A tryptophan, the largest of the amino acids, sits on a helix of our target, near a short loop of serine, tyrosine and glycine. The target is a DUF3263 domain-containing protein from Mycolicibacterium hippocampi, possibly just one domain of it, and the binder is a nanobody.

Target sequence: MQRMQTCSDINAEHQPDDVERAMIEFVRRWHSYGGGPACTIFVEFGITERDFFSRTLALLKTDYTAARLSSATIALMQNVCLWRLDAR

Starting nanobody: QVQLVETGGGLVQPGGSLKLSCAASGSISSFGLMGWYRQAPGKQRELVATMFDNGSIISEDSVKGRFTISRDNAKNTVYLQMNSLKPEDTAVYYCNAIGKDRSGIGYWGQGTQVTVSS

Folding the sequences together gives this model.
Amino acid sequence: MQRMQTCSDINAEHQPDDVERAMIEFVRRWHSYGGGPACTIFVEFGITERDFFSRTLALLKTDYTAARLSSATIALMQNVCLWRLDAR
Amino acid sequence: QVQLVETGGGLVQPGGSLKLSCAASGSISSFGLMGWYRQAPGKQRELVATMFDNGSIISEDSVKGRFTISRDNAKNTVYLQMNSLKPEDTAVYYCNAIGKDRSGIGYWGQGTQVTVSS
Repeated sequence: MQRMQTCSDINAEHQPDDVERAMIEFVRRWHSYGGGPACTIFVEFGITERDFFSRTLALLKTDYTAARLSSATIALMQNVCLWRLDAR
Repeated sequence: QVQLVETGGGLVQPGGSLKLSCAASGSISSFGLMGWYRQAPGKQRELVATMFDNGSIISEDSVKGRFTISRDNAKNTVYLQMNSLKPEDTAVYYCNAIGKDRSGIGYWGQGTQVTVSS
């Protein structure tokens, strides 16, 4: 039995699971180093750099993240994610 | 390689001012971000302020209106003007810079002590 799950359903009220929390923490640790190496991201999370930063960018917009990190830190993490996605 | 050298730390009374400087030298000629973090004893390192090469600024609410970040991109130097200093601003202040390339390599200085005490 297979289920298809869309990754576009992250809204402000989304509660991160364990993997999603690890993704947020990874970017928190690595943002001052430019976001972290793509090979490390693949080894730890099993997804491409593009998928990782796209999903983390959405997670950074949630109430969960806003309650735990300062707005300045969130903004900086978001900018690093955008930079890795080449959206700047 | 790249070296970041902080200067301008010291001991100051509450209400005083200090200006920190951080000059980058080495193989990278430009940075997408340059900014400041601080770490008080027993606490985690926290963002103070950072400035993008396009002039955009991100700073912590606790320092807005008191601290002003600026850059001289030609000199690869970032400054932090700290006014109205409080004892809670006591910390080691670290310079951070991130290169412009897509892989985004970040660099740290050694830190400079700022002590605000009467």

All structures and binding effects here are computed rather than measured in a laboratory. Numbering runs sequentially along each chain, without an antibody scheme.

Initially, the nanobody's L47, T50, F52 and I58 lie against the target helix around A72, L76 and N79. Its N96, I98 and W108 meet the target's S32–G34 loop, with I98 also reaching that tryptophan, W83. Each candidate is compared with the parent sequence, the best design so far, from which it is made.

## Candidate 1

F52L in CDR2, with R102L and G106T in CDR3, is computed to be unfavorable. Binder F52 rests against target N79 and R88, while the other two positions only graze the target. Losing the ring may matter, but the variant has no reliable pose to inspect.

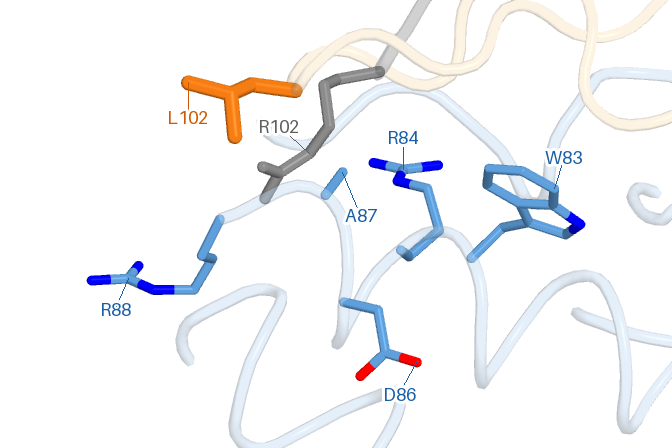
R102L near target W83, R84 and D86, with the old side chain gray, the new one orange and target residues blue. These views use one predicted model apiece and draw its polar contacts as dashes; the discussion ignores those that don't recur across predictions.

## Candidate 2

With F52Y and D101N, predicted binding is weaker. One adds a hydroxyl to the ring beside target N79; the other removes a charge near target W83. The modelled placement is too uncertain to implicate either.

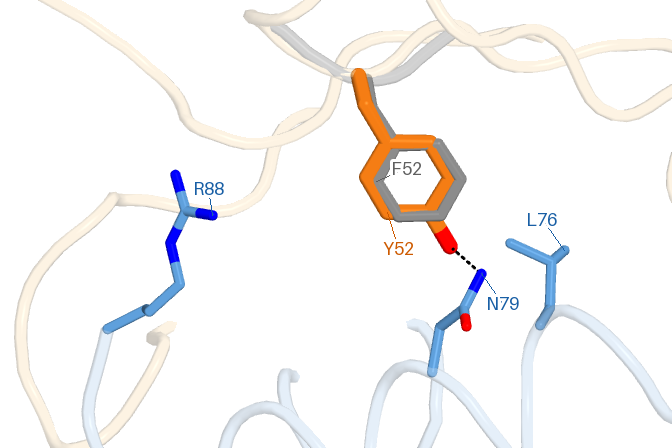
F52Y beside target L76, N79 and R88.

## Candidate 3

The calculation disfavors N96H with I105V. Binder N96 hydrogen-bonds to the backbone of target S32, while I105 merely brushes target Y33. A bulkier histidine might disrupt that bond, though no dependable structure shows this.

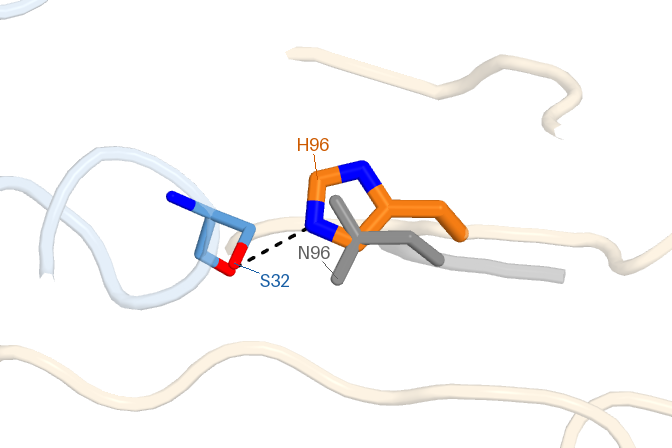
N96H beside target S32.

## Candidate 4

R102E with G106K is inferior by the score. The edits reverse a charge near target R84 and D86 and add a long, positive side chain by target S32 and Y33. The faint original contacts and uncertain new pose leave the result unexplained.

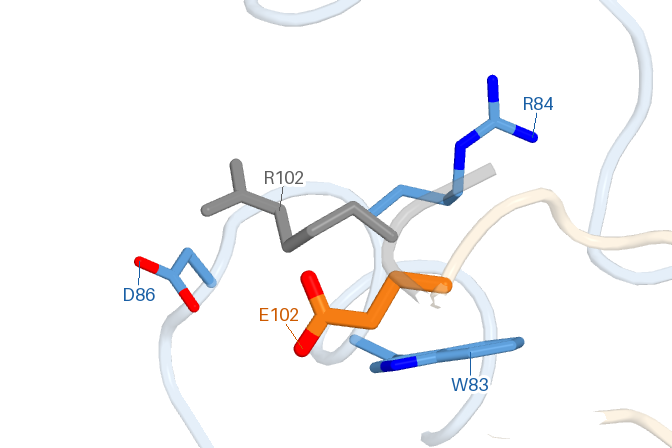
R102E, overlaid on the parent pose, near target W83, R84 and D86.

## Candidate 5

T50L and G99A weaken predicted binding, so the starting design remains the parent sequence. Binder T50 sits against target L76, and G99 skims target W83. Either enlargement could cause crowding, but the variant cannot be placed reliably.

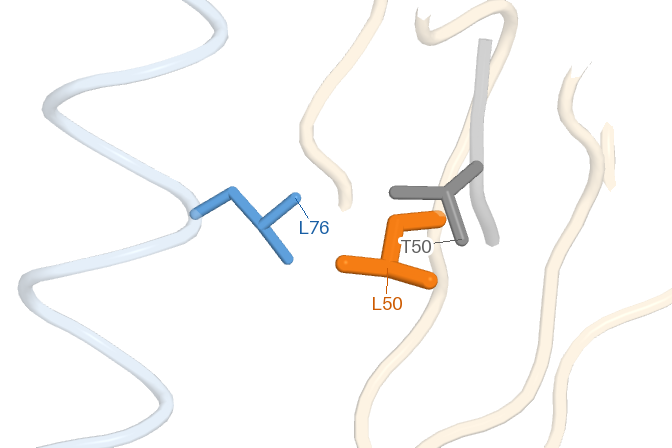
T50L beside target L76.

## Candidate 6

G32W in CDR1, with I98S and G104F in CDR3, is strongly favored by the calculation. All three edits enter the parent sequence.

Two glycines that offered little contact become aromatic residues. Binder W32 lies against target V80 and W83, and F104 covers target G34, G36, P37 and R84. Binder S98 trades isoleucine's packing for a hydrogen bond to the target S32 backbone, a bond N96 loses. Binder R102 also gains packing and a backbone hydrogen bond at target W83. Burying more nonpolar surface plausibly helps, but no single edit can take the credit.

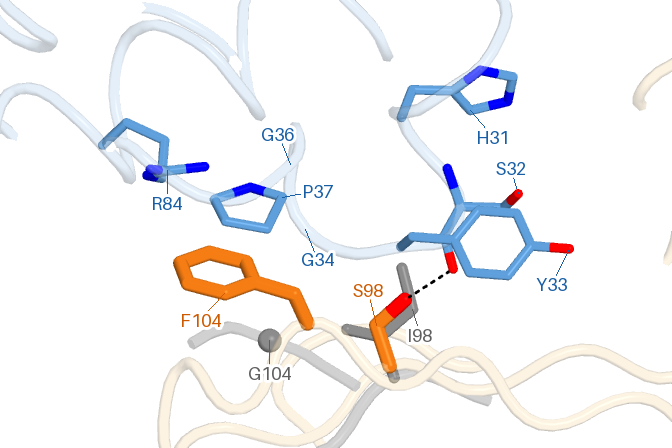
G104F and I98S near target S32, G34, P37 and R84, with the old binder overlaid on the new pose.

## Candidate 7

F104Y with G106S is computed to be unfavorable. Y104 hydrogen-bonds to target R84 but leaves G34, and S106 bonds to the target S32 backbone and touches Y33. Meanwhile, binder W108 loses its contact with target S32 and its bond to Y33. The new hydrogen bonds apparently fail to repay those losses.

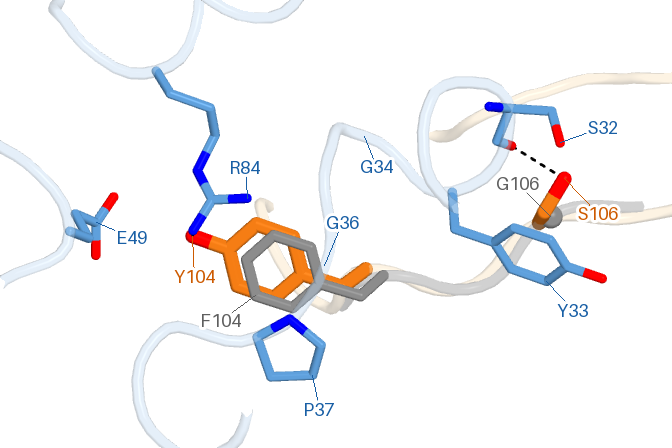
F104Y and G106S among target S32, Y33, P37 and R84.

## Candidate 8

Predicted binding is weaker with A97V and F104R. Binder position 97 makes no lasting contact either way. R104 forms a salt bridge with target E49 but approaches the target's positive R84, and binder R102 loses its hold on target W83. Repulsion and lost contacts may outweigh the bridge.

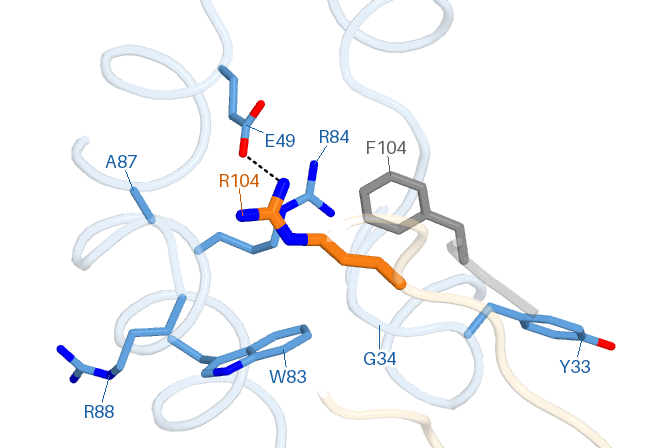
F104R near target E49, W83 and R84.

## Candidate 9

F52Y, R102K and I105L together are far inferior by the score. Y52 gains a hydrogen bond to target N79 but leaves L76, while L105 stays peripheral. K102 keeps the charge yet loses arginine's contacts with target W83 and its salt bridge to D86, suggesting that charge alone cannot replace arginine's flat, hydrogen-bonding tip.

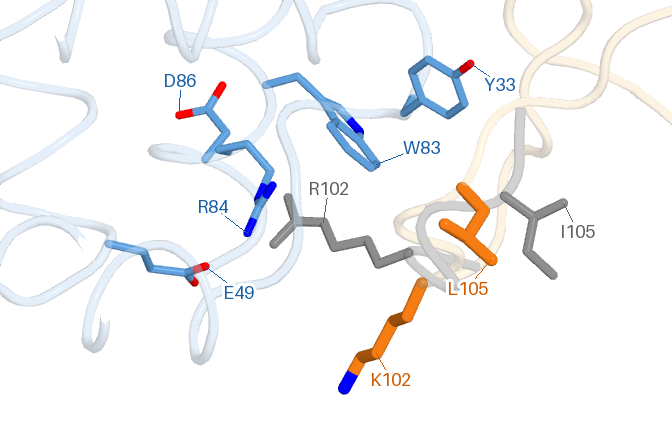
R102K and I105L with target Y33, W83, R84 and D86.

## Candidate 10

The calculation strongly disfavors N96D with S98N. No trustworthy pose emerges. Binder S98 had bonded to the target S32 backbone; lengthening it and adding a negative charge nearby may suit that loop poorly.

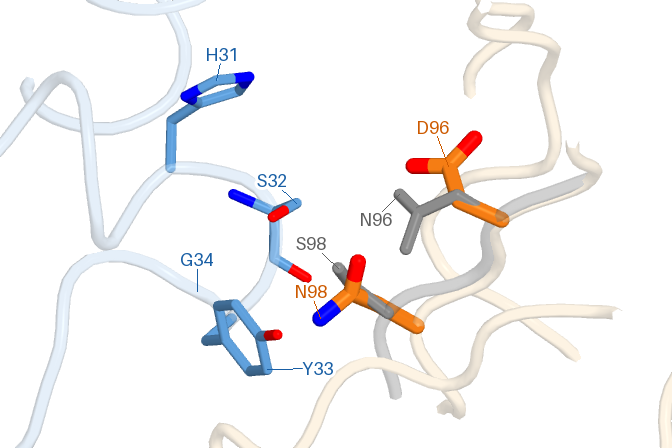
S98N and N96D, overlaid on the parent pose, beside target H31–G34.

## Candidate 11

W32N and G106F make predicted binding much weaker. They remove the binder's ring from target V80 and W83 and add one beside target S32 and Y33. Lost packing and crowding are both plausible, although the new arrangement is unresolved.

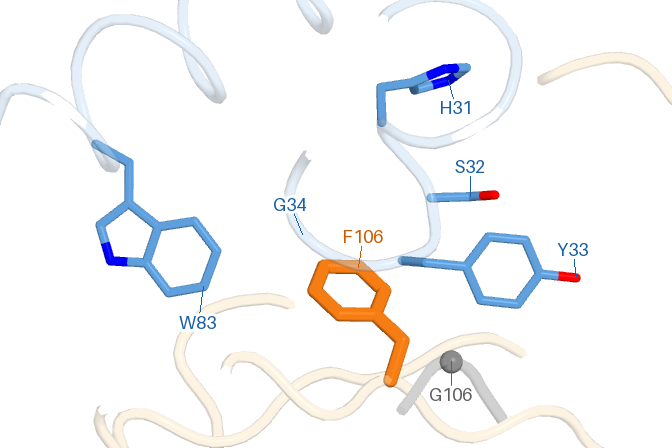
G106F near target S32, Y33 and W83.

## Candidate 12

W32I with K100N is inferior by the score. I32 still touches target W83 but misses V80, N100 loses a glancing contact, and binder R102 loses its backbone hydrogen bond. Isoleucine is nonpolar but may be too small to replace tryptophan here.

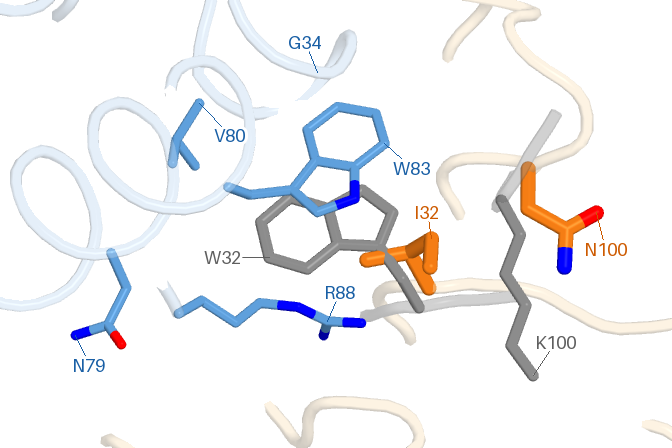
W32I and K100N near target N79, V80 and W83.

## Candidate 13

The combination of W32Q, F52N and G106M is computed to be highly unfavorable. Two binder rings that covered target L76, N79, V80 and W83 become polar amides, probably a poor match for this largely nonpolar surface. The model settles on no clear pose.

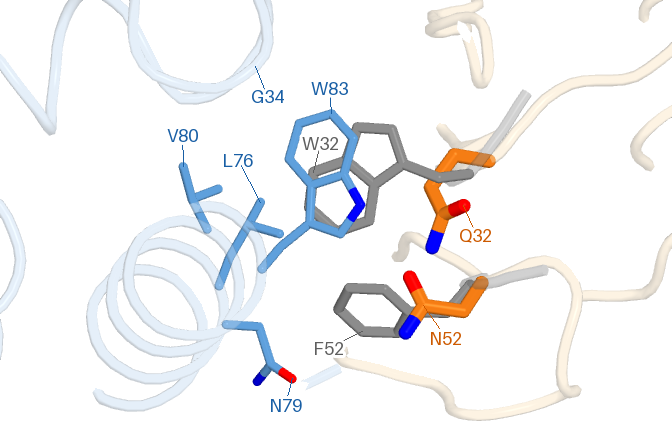
W32Q and F52N, overlaid on the parent pose, along target L76, N79, V80 and W83.

## Candidate 14

With L33I, I58L and R102Q, predicted binding is far weaker. Binder L33 and I58 both touch target L76, so altered branching could spoil their fit, and neutral glutamine cannot keep the salt bridge to target D86. Without a reliable pose, both explanations are tentative.

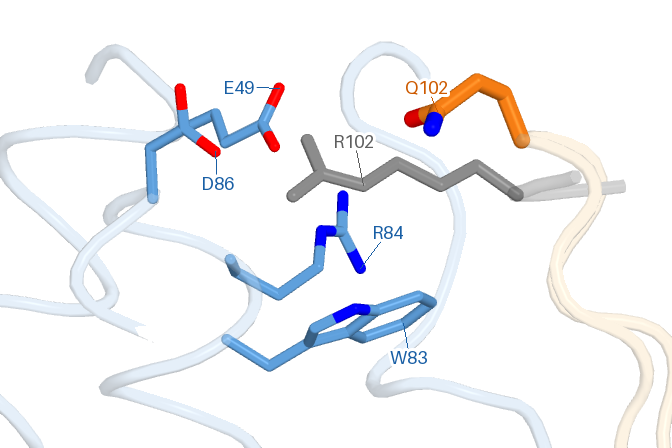
R102Q, overlaid on the parent pose, near target W83, R84 and D86.

## Candidate 15

L33F, I58M and G106T are strongly disfavored by the calculation. The side chains that faced target L76 stay hydrophobic, yet the binder's placement becomes uncertain. Shape may matter there, or threonine may crowd the target loop where glycine fitted.

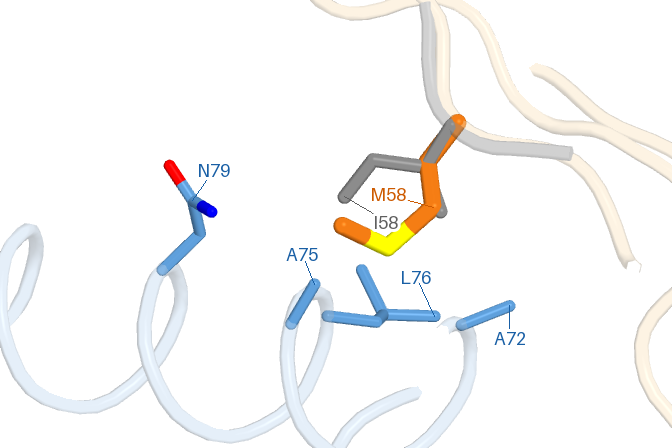
I58M beside target A72, A75 and L76.

## Candidate 16

S29A with S98I is far superior by the score, and both edits join the parent sequence. Binder position 29, in CDR1, has no stable target contact before or after. Restoring I98 exchanges a hydrogen bond for packing against target S32, Y33, G34 and W83. Binder N96 recovers its bond to the target S32 backbone and W32 reaches target N79, although some contacts go, including R102's salt bridge.

Isoleucine is the likelier cause, which would mean candidate 6 advanced despite I98S, but S29A is not tested separately.

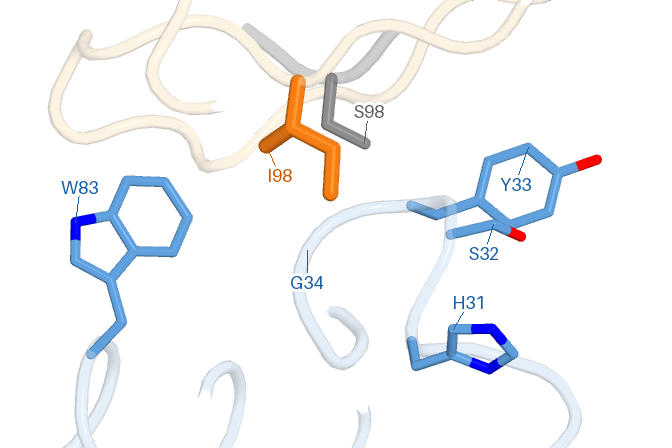
S98I among target S32, Y33, G34 and W83.

## Candidate 17

T50G, F104V and I105L leave predicted binding about unchanged and are not kept. G50 gives up target L76, which binder L33 now touches, perhaps compensating. F104, lying against target W83 and R84 in this parent, becomes a valine touching target G36, while L105 remains marginal. The ring at 104 seems dispensable in this combination.

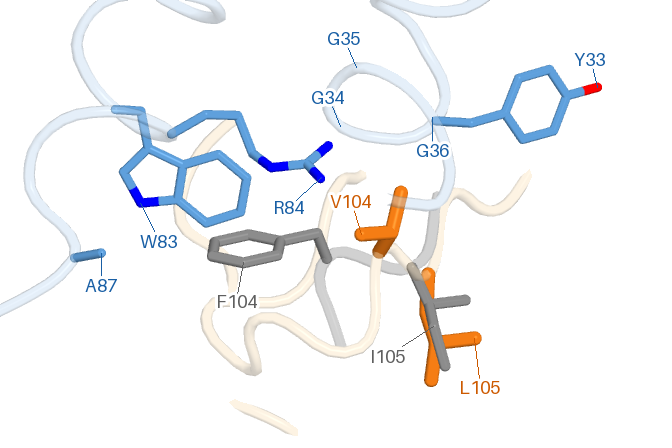
F104V and I105L near target Y33, G36, W83 and R84.

## Candidate 18

F52L, I58F and N96L are computed to be very unfavorable. They reshape two contacts with target L76 and remove the amide that bonds to target S32. Both the helix and loop contacts may suffer, though the predicted complex is too uncertain to tell.

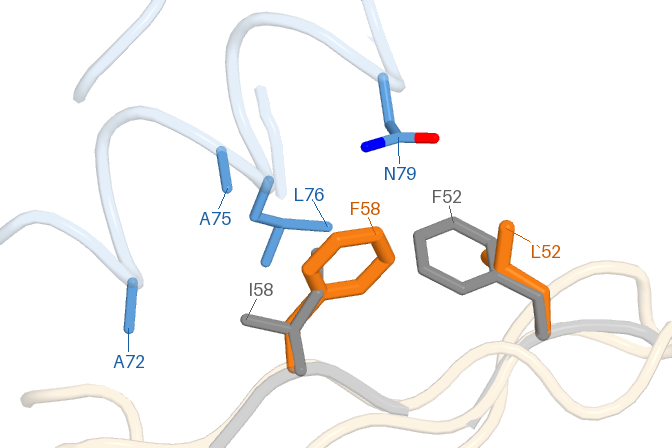
I58F and F52L, overlaid on the parent pose, along target A72, A75, L76 and N79.

## Candidate 19

Predicted binding is much weaker with T50Y and N96D, and no convincing pose results. Tyrosine may be too large beside target L76. Aspartate, unlike asparagine, normally cannot donate a side-chain hydrogen bond, which could break the link to target S32.

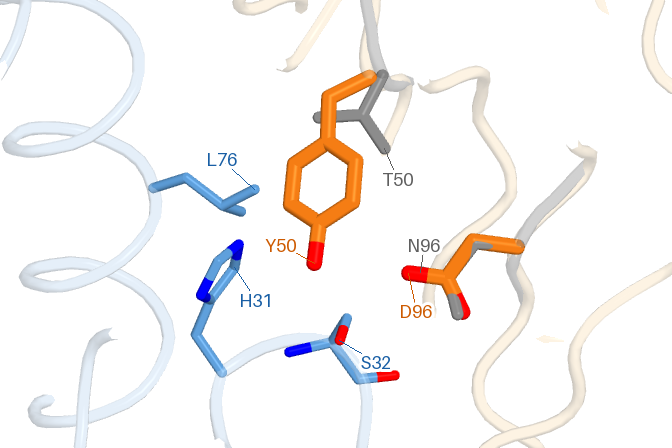
T50Y and N96D, overlaid on the parent pose, with target H31, S32 and L76.

## What the target wants

The best design is candidate 16, far superior to the start by the score and with a confidently modelled interface. Its net edits are S29A, G32W and G104F.

Final sequence: QVQLVETGGGLVQPGGSLKLSCAASGSIASFWLMGWYRQAPGKQRELVATMFDNGSIISEDSVKGRFTISRDNAKNTVYLQMNSLKPEDTAVYYCNAIGKDRSFIGYWGQGTQVTVSS

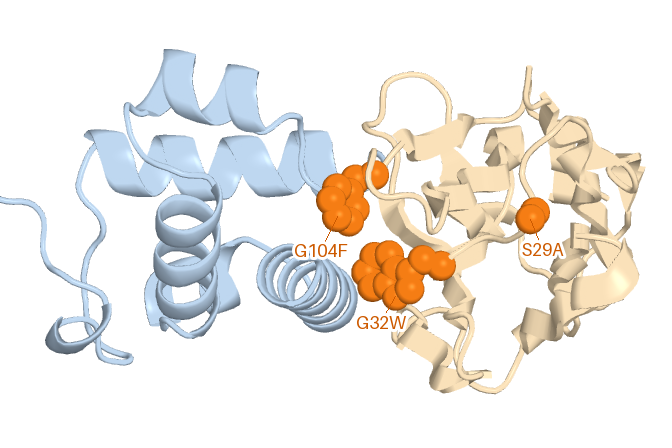
The final complex, with the target pale blue, the binder pale orange and side chains that differ from the start as orange spheres.

The predictions favor nonpolar cover around target W83: a broad tryptophan at binder position 32, isoleucine at 98 spanning helix and loop, and a hydrophobic residue at 104. Along the helix, they favor keeping binder L47, F52 and I58 around target L76, with something small at 50.

Hydrogen bonds complete the modelled interface, from binder N96 to the target S32 backbone, and from framework residues Y37, E60 and W108 to target H31, S70 and Y33, respectively.

The calculation disfavors candidates with smaller or polar replacements for binder W32, bulk at 50, tyrosine or arginine at 104, or any tested replacement of F52, I58, N96, R102 or G106. Because every candidate combines edits, these preferences for individual positions remain inferences.